The target was a DUF6894 domain-containing protein from Microvirga sp. VF16.

Target sequence: MPRYFFDIREGLGFRPDRAGEEFEDLGSAKAHAVGLAGEIAKAMPLEPSNHVVIVEVCNESKERLITVTVSLWFERAQVEDQPAQPWSA

Starting binder: SPRPLRFEDDEGREYVARIRDGEVLVRRASDLDAPPLYRFPIESPDDEEAFDIGNTSVVLFLRDGWIGAITVAR

Here is the predicted structure of the unmutated complex.
């Protein structure tokens, strides 16, 4: 099976994948890259912010085959739309 | 009052997700007077919905009192 490498860029950090992992085909490697980026995004702290996680899928020749960009935005989910009230206006 | 969720597509266009009357409404930030591009009901406190905007896949989700967007650009 072909071997693919999953380099991760997150904020100022870069984490090259030196070992790689074998997959049946590029489609399987892409699915892994999306899952990996999703897990990283889910582990981020909940705060008003946006974050970007980039997973670059490369082959053994270091050719970049796919770039998966995962962006994450958070906001408080309160429904605080109070109609204008006499005492608050 | 809390701000609506803002997120972007892969071309830098901004969108706004707002909760109103048990629904999430998605609009272009540049055209808030237009009808929502997407509208879906909230069926649980940890709900999520997936949709596409052009070449960008989007998952909107609710978690622990937060609303979030995950976008995947290829």
């Amino acid at each position: 099976m072909p071997r693919y490498f999953f380099d991760i860029r997150e904020g100022l950090g870069f984490r090259p994948d030196r070992a790689g992992e074998e997959f049946e085909d590029l489609g399987s490697a892409k699915a892994h890259a999306v899952g990996l980026a999703g897990e990283i995004a889910k582990a981020m702290p909940l705060e008003p912010s946006n974050h970007v996680v980039i997973v670059e899928v490369c082959n053994e020749s270091k050719e970049r085959l796919i770039t998966v960009t995962v962006s994450l935005w958070f906001e408080r989910a309160q429904v605080e739309d109070q109609p204008a009230q006499p005492w608050s206006a | 009052s809390p701000r609506p969720l803002r997120f972007e597509d892969d071309e830098g266009r901004e969108y706004v997700a707002r909760i109103r009357d048990g629904e999430v409404l998605v609009r272009r930030a540049s055209d808030l007077d237009a009808p929502p591009l997407y509208r879906f009901p909230i069926e649980s406190p940890d709900d999520e919905e997936a949709f596409d905007i052009g070449n960008t896949s989007v998952v909107l989700f609710l978690r622990d009192g937060w609303i979030g967007a995950i976008t995947v650009a290829r």

All structures and binding outcomes described here came from computation, and none was measured.

The first variant combined S1H, P2A and R18S. Of these binder residues, only P2 had a steady partner, the target's E80. The variant was predicted to perform on a par with the starting design, which remained the incumbent. A2 lay against the target's Q78 instead, and S18 grazed E80, suggesting that the binder's tip could change partners at little cost.

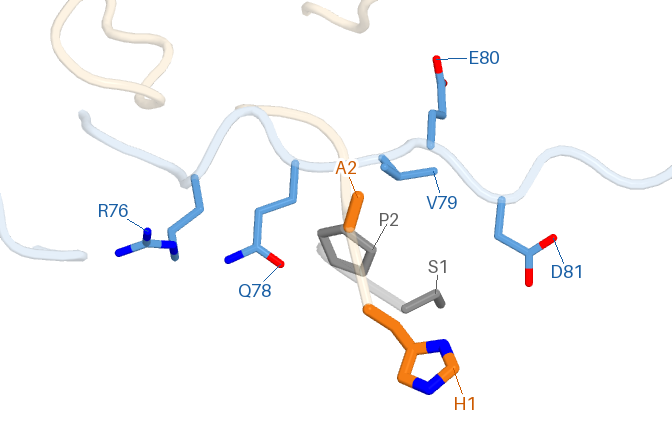
P2A and S1H near target Q78, E80 and D81, with old side chains in gray, new ones in orange and target residues in blue. The close-ups each come from a single predicted structure, whose polar contacts are dashed; the text follows the consensus of the predictions, so the two can differ.

D21N removed the charge from a binder loop residue that had no lasting contact with the target. It counted as neutral for modelled binding and was not kept. N21 found no partner either.

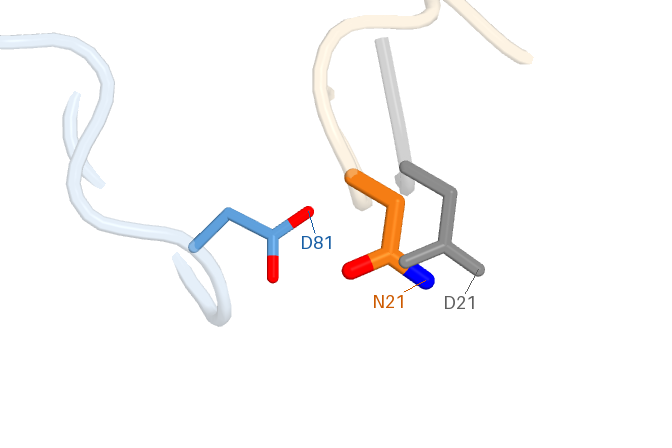
D21N beside target D81.

R20K altered a residue on the binder's second strand that formed a salt bridge with the target's D81. Predicted affinity hardly moved, and the incumbent stayed. K20 only brushed the target's E80, while a new salt bridge joined binder E48 to target K42. Either the original bridge was worth little or the new contacts compensated.

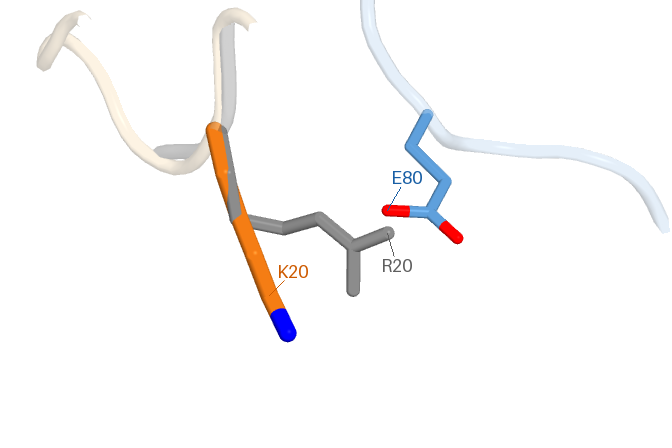
R20K near target E80, with the old binder laid onto the new pose.

L5A, F7L and R74L came together. On the binder's first strand, L5 had rested on the target's W73, F74 and E75, and F7 on W73; binder R74 lay against the like-charged target K30. In the model, the combination appeared to impair binding, and it was dropped. No reliable pose emerged. Shrinking two hydrophobic side chains around W73 may have cost more than relieving the repulsion could repay.

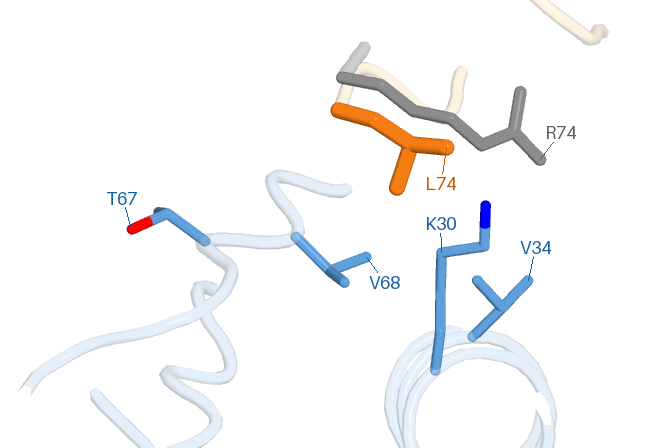
R74L near target K30, V34, T67 and V68.

T71Y fell in the binder's seventh strand, which paired with a target strand. T71 shared a backbone hydrogen bond with the target's S71 and leaned on W73. The computed verdict was a loss in affinity, and the incumbent stood. The complex could not be modelled with confidence. A tyrosine ring may have been too bulky beside W73, and threonine's branched side chain is well suited to a strand.

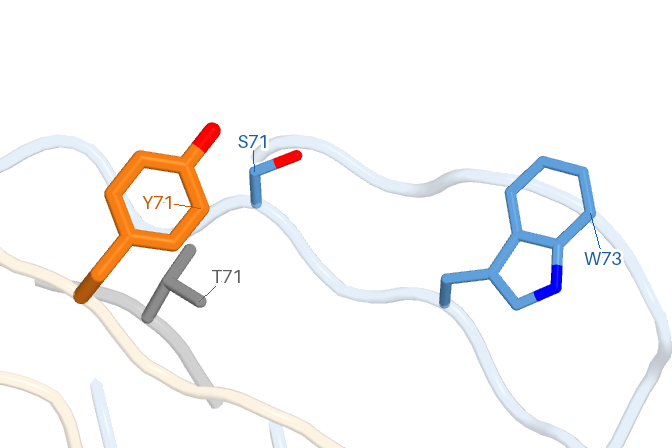
T71Y beside target S71 and W73.

Another variant carried L62G, R63E and A73Q. Binder L62 had grazed the target's A77, R63 had hydrogen-bonded to the backbone of K42 and lain against L46, and A73 had paired with the backbone of T69. The prediction was reduced binding, with no trustworthy pose, and the set was discarded. Glutamate cannot donate a hydrogen bond to a carbonyl as arginine does, and glycine tends to destabilize strands, but neither effect was isolated.

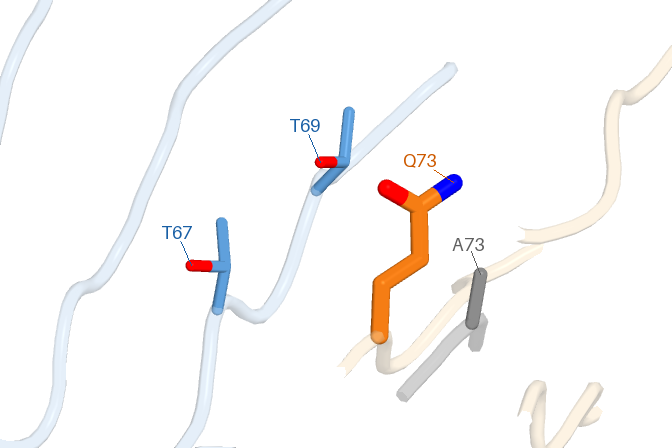
A73Q near target T67 and T69.

R3H, R6K and I70K replaced binder residues that had, respectively, formed a salt bridge with the target's E75, skimmed W73 and packed against L72. This form was predicted to perform worse than the incumbent and was set aside. Its placement on the target was uncertain. Putting a charge against a leucine was one plausible cause, and weakening the salt bridge another.

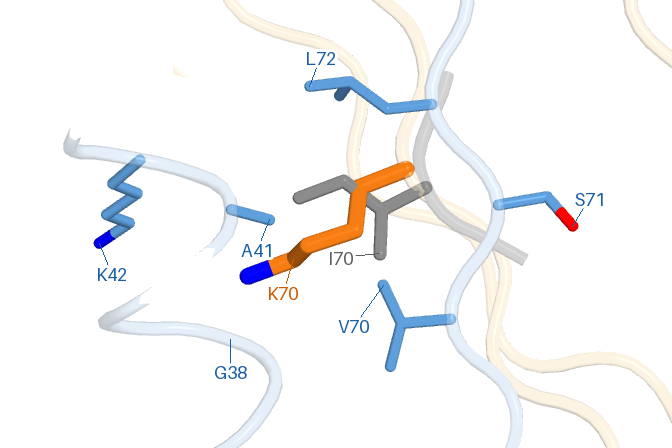
I70K among target A41, K42, V70 and L72.

W66R exchanged a seventh-strand tryptophan that spread across the target's L46, E47, P48, F74, E75 and R76. It amounted to a neutral substitution for predicted binding and was not adopted. The binder shifted, and R66 hydrogen-bonded to the backbone of L46 while retaining F74 and E75. Binder F61 and R63 reached the target's A41, whereas F7 left W73. The new contacts apparently balanced those lost.

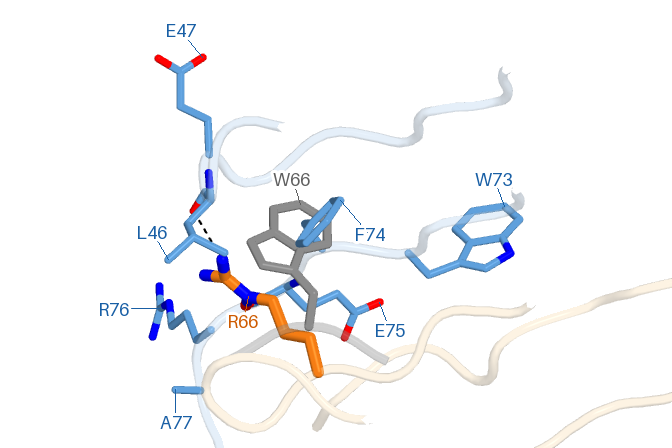
W66R near target L46, F74, E75 and R76, with the old binder laid onto the new pose.

I53L, I67L and I70L each turned a binder isoleucine into leucine. I53 had no steady target contact, I67 paired with the backbone of the target's E75 and touched E75 and A77, and I70 met L72. Predicted affinity moved upward, and this variant became the incumbent. L53 stayed clear of the target, L67 kept only its backbone bond, and L70 settled against the target's G38, A41 and V70. Binder E48 and F61 both engaged the target's K42. Leucine may have fitted better between the target's helix and strand, though the three substitutions were not separated.

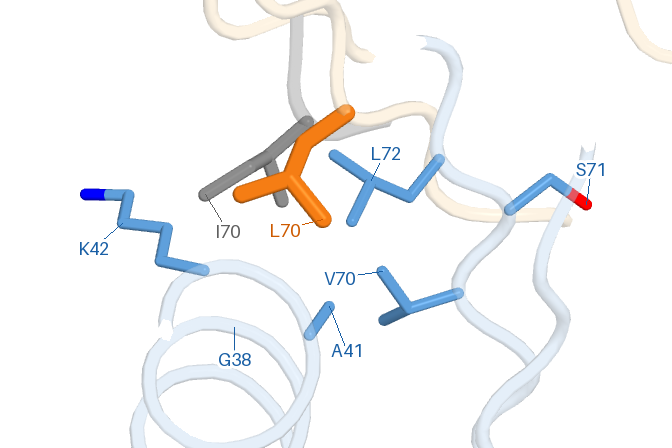
I70L among target G38, A41, V70 and L72.

F7I, R20L and D21S followed. In the incumbent, F7 rested on the target's W73, R20 had no steady partner, and D21 barely reached the target's D81. The modelled effect was impaired binding, so none was retained. No dependable pose was found. As with the earlier variant containing F7L, losing the aromatic ring beside W73 was a possible cause, but neither variant tested it alone.

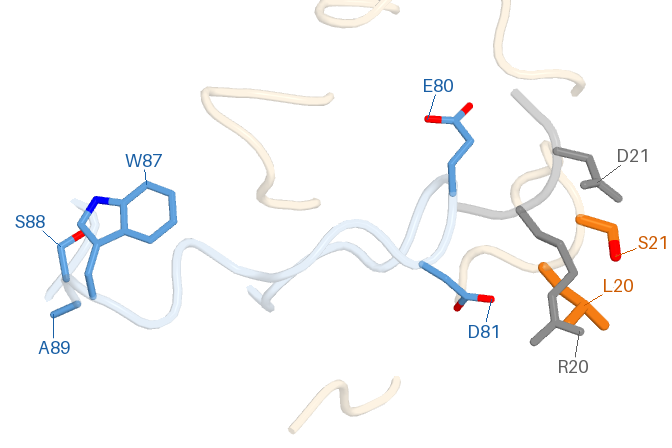
D21S and R20L near target E80, D81 and W87.

W66K returned to the binder tryptophan that covered the target's L46 to P48 and F74 to R76. The calculation indicated no real difference in affinity, and the incumbent held. K66 touched only E75, and binder G65 lost its backbone bond to target A77, but binder A69 and T71 gained contacts with W73. For all its breadth, the tryptophan seemed replaceable by a long, positive side chain.

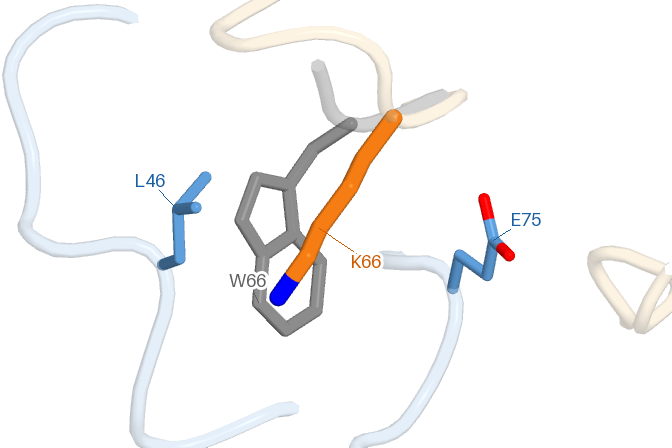
W66K near target L46 and E75, with the old binder laid onto the new pose.

E48Q neutralized the binder loop glutamate that formed a salt bridge with the target's K42. The predicted call was reduced binding, and the substitution was rejected. Q48 still hydrogen-bonded to K42. Because the two side chains are nearly the same shape, the loss pointed to the charge itself.

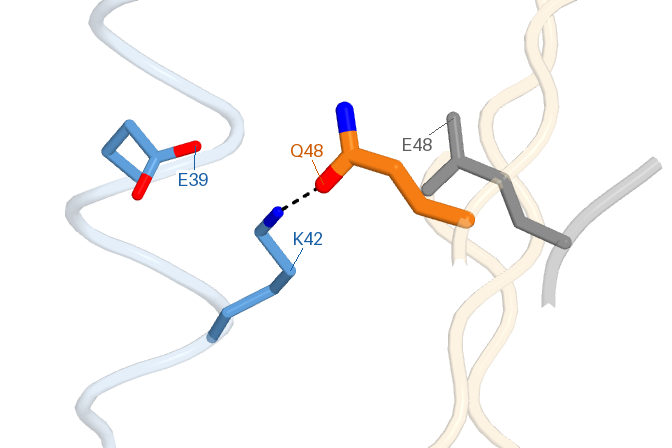
E48Q beside target E39 and K42.

G68V added a side chain to the binder's seventh strand, where glycine had scarcely touched the target's W73 and F74. This form was predicted to perform far better than the incumbent and replaced it. V68 packed against the target's L46. Binder A69 and T71 gained contacts with W73, as they had under W66K without benefit, while F61 left L72 and F74. Valine probably filled a hydrophobic gap and also steadied the pairing strand, since it favors an extended backbone much more than glycine does.

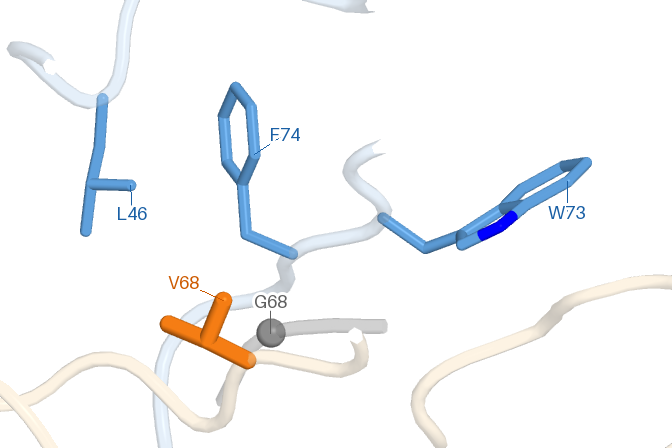
G68V among target L46, W73 and F74.

P2R, E8R and L70V were tried together. Binder P2 had touched the target's Q78, E8 had lain against W73, and L70 had spanned A41, K42 and L72. The set was a large downgrade to predicted binding and was dropped. R2 and R8 kept the old partners, but the binder's V70 reached only A41. Valine was perhaps too short to bridge helix and strand.

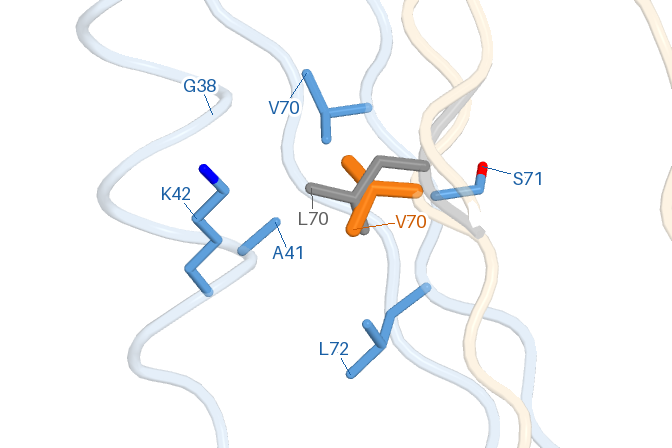
L70V among target A41, K42, V70 and L72.

L70V appeared again, now with R6H and E8Y. Binder R6 had grazed the target's W73, E8 had rested on it, and L70 had met A41, K42 and L72. Computed affinity moved sharply downward, and the incumbent remained. H6 and Y8 preserved the W73 contacts, while the valine again held only A41. The repetition cast suspicion on L70V, although both variants had also removed the binder's E8.

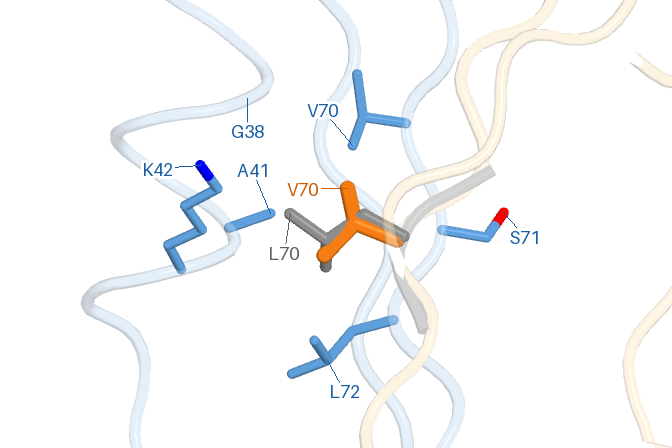
L70V, from the variant with R6H and E8Y, near target A41, K42 and L72.

E48S put a short, uncharged side chain in place of the binder's salt-bridge partner for target K42. It appeared to impair modelled binding severely and was not kept. S48 made no steady contact, and binder L70 traded the target's L72 for V70. Together with E48Q, this suggested that the position needed both negative charge and enough length to reach the lysine.

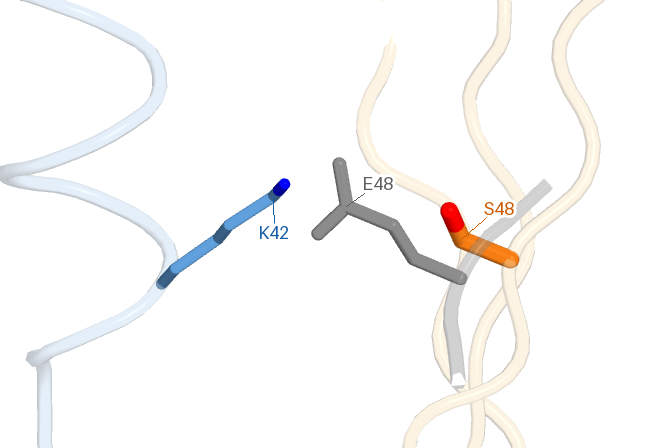
E48S near target K42.

L5V, W66R and T71V formed one variant. Binder L5 had covered the target's W73, F74 and E75; W66 had lain on L46 and F74 to R76; and T71 had hydrogen-bonded to the S71 backbone and to W73. The forecast was a large loss in affinity, and the incumbent stood. The binder shifted, leaving V5 with only W73, R66 grazing F74, and V71 barely touching the target's V68 and T69. Binder F7 and E8 left W73, and the E48 salt bridge broke. W66R alone had been tolerated in an earlier design, so the valines may have disturbed the strand pairing, but the blame could not be divided.

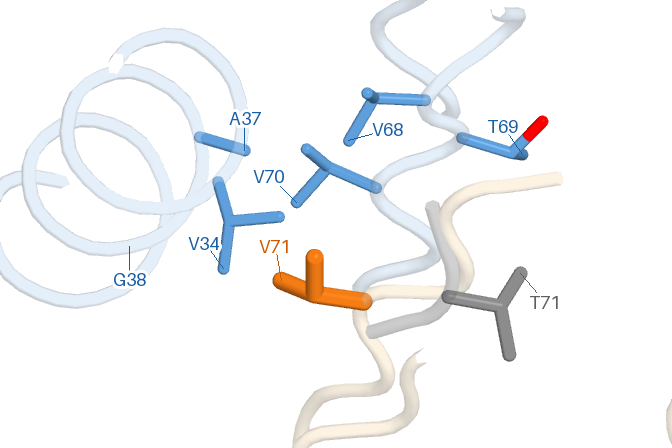
T71V near target V68, T69 and V70, with the old binder laid onto the new pose.

D21N was then combined with E49H and A73P. In the incumbent, D21 made a backbone hydrogen bond to the target's E80 while bringing two negative charges close; binder E49 and A73 had no steady target contacts. The prediction was enhanced binding, and the variant became the incumbent. N21 brushed the target's D81, P73 brushed T69, H49 remained unengaged, and binder L70 added a contact with target V70. Relief of repulsion may have helped, but D21N alone had been neutral in the starting design, and these slight contacts did not explain the gain.

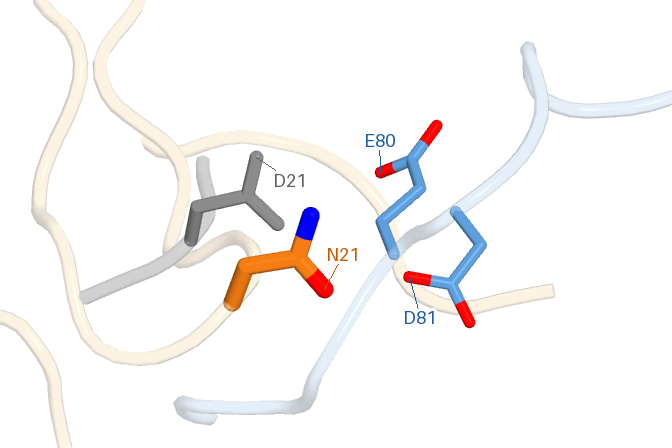
D21N near target E80 and D81.

That variant was the best overall, carrying D21N, E49H, I53L, I67L, G68V, I70L and A73P. It was predicted to bind far better than the starting design, with a confidently modelled interface.

Final binder: SPRPLRFEDDEGREYVARIRNGEVLVRRASDLDAPPLYRFPIESPDDEHAFDLGNTSVVLFLRDGWLVALTVPR

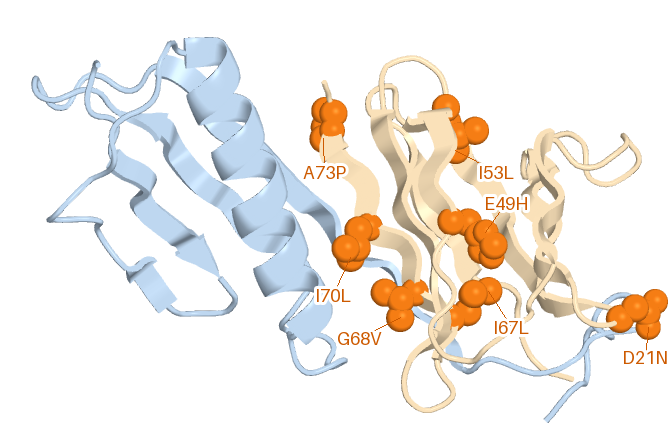
The whole final complex, with the target in pale blue, the binder in pale orange and side chains that differ from the start as orange spheres.

Taken together, the predictions favored a binder whose residues 65 to 71 paired backbone to backbone with the target's A77, E75, W73 and S71. Along that strand they favored valine at 68 against the target's L46, leucine at 70 between the target's A41, K42, V70 and L72, and threonine at 71 beside W73. Outside it, the clearest preference was for glutamate at binder position 48, opposite target K42. The best design also kept L5, F7 and E8 around the target's W73, R3 against E75, and R63 on the backbone of K42 and M44, though these were only ever changed in combination. Binder position 66 accepted arginine or lysine as single substitutions, and positions 1, 2, 18, 20 and 21 tolerated some change. The predictions argued against glycine at 68, an uncharged residue at 48 and a bulky ring at 71, and, less conclusively, against a short or charged residue at 70 and smaller side chains at 5 and 7.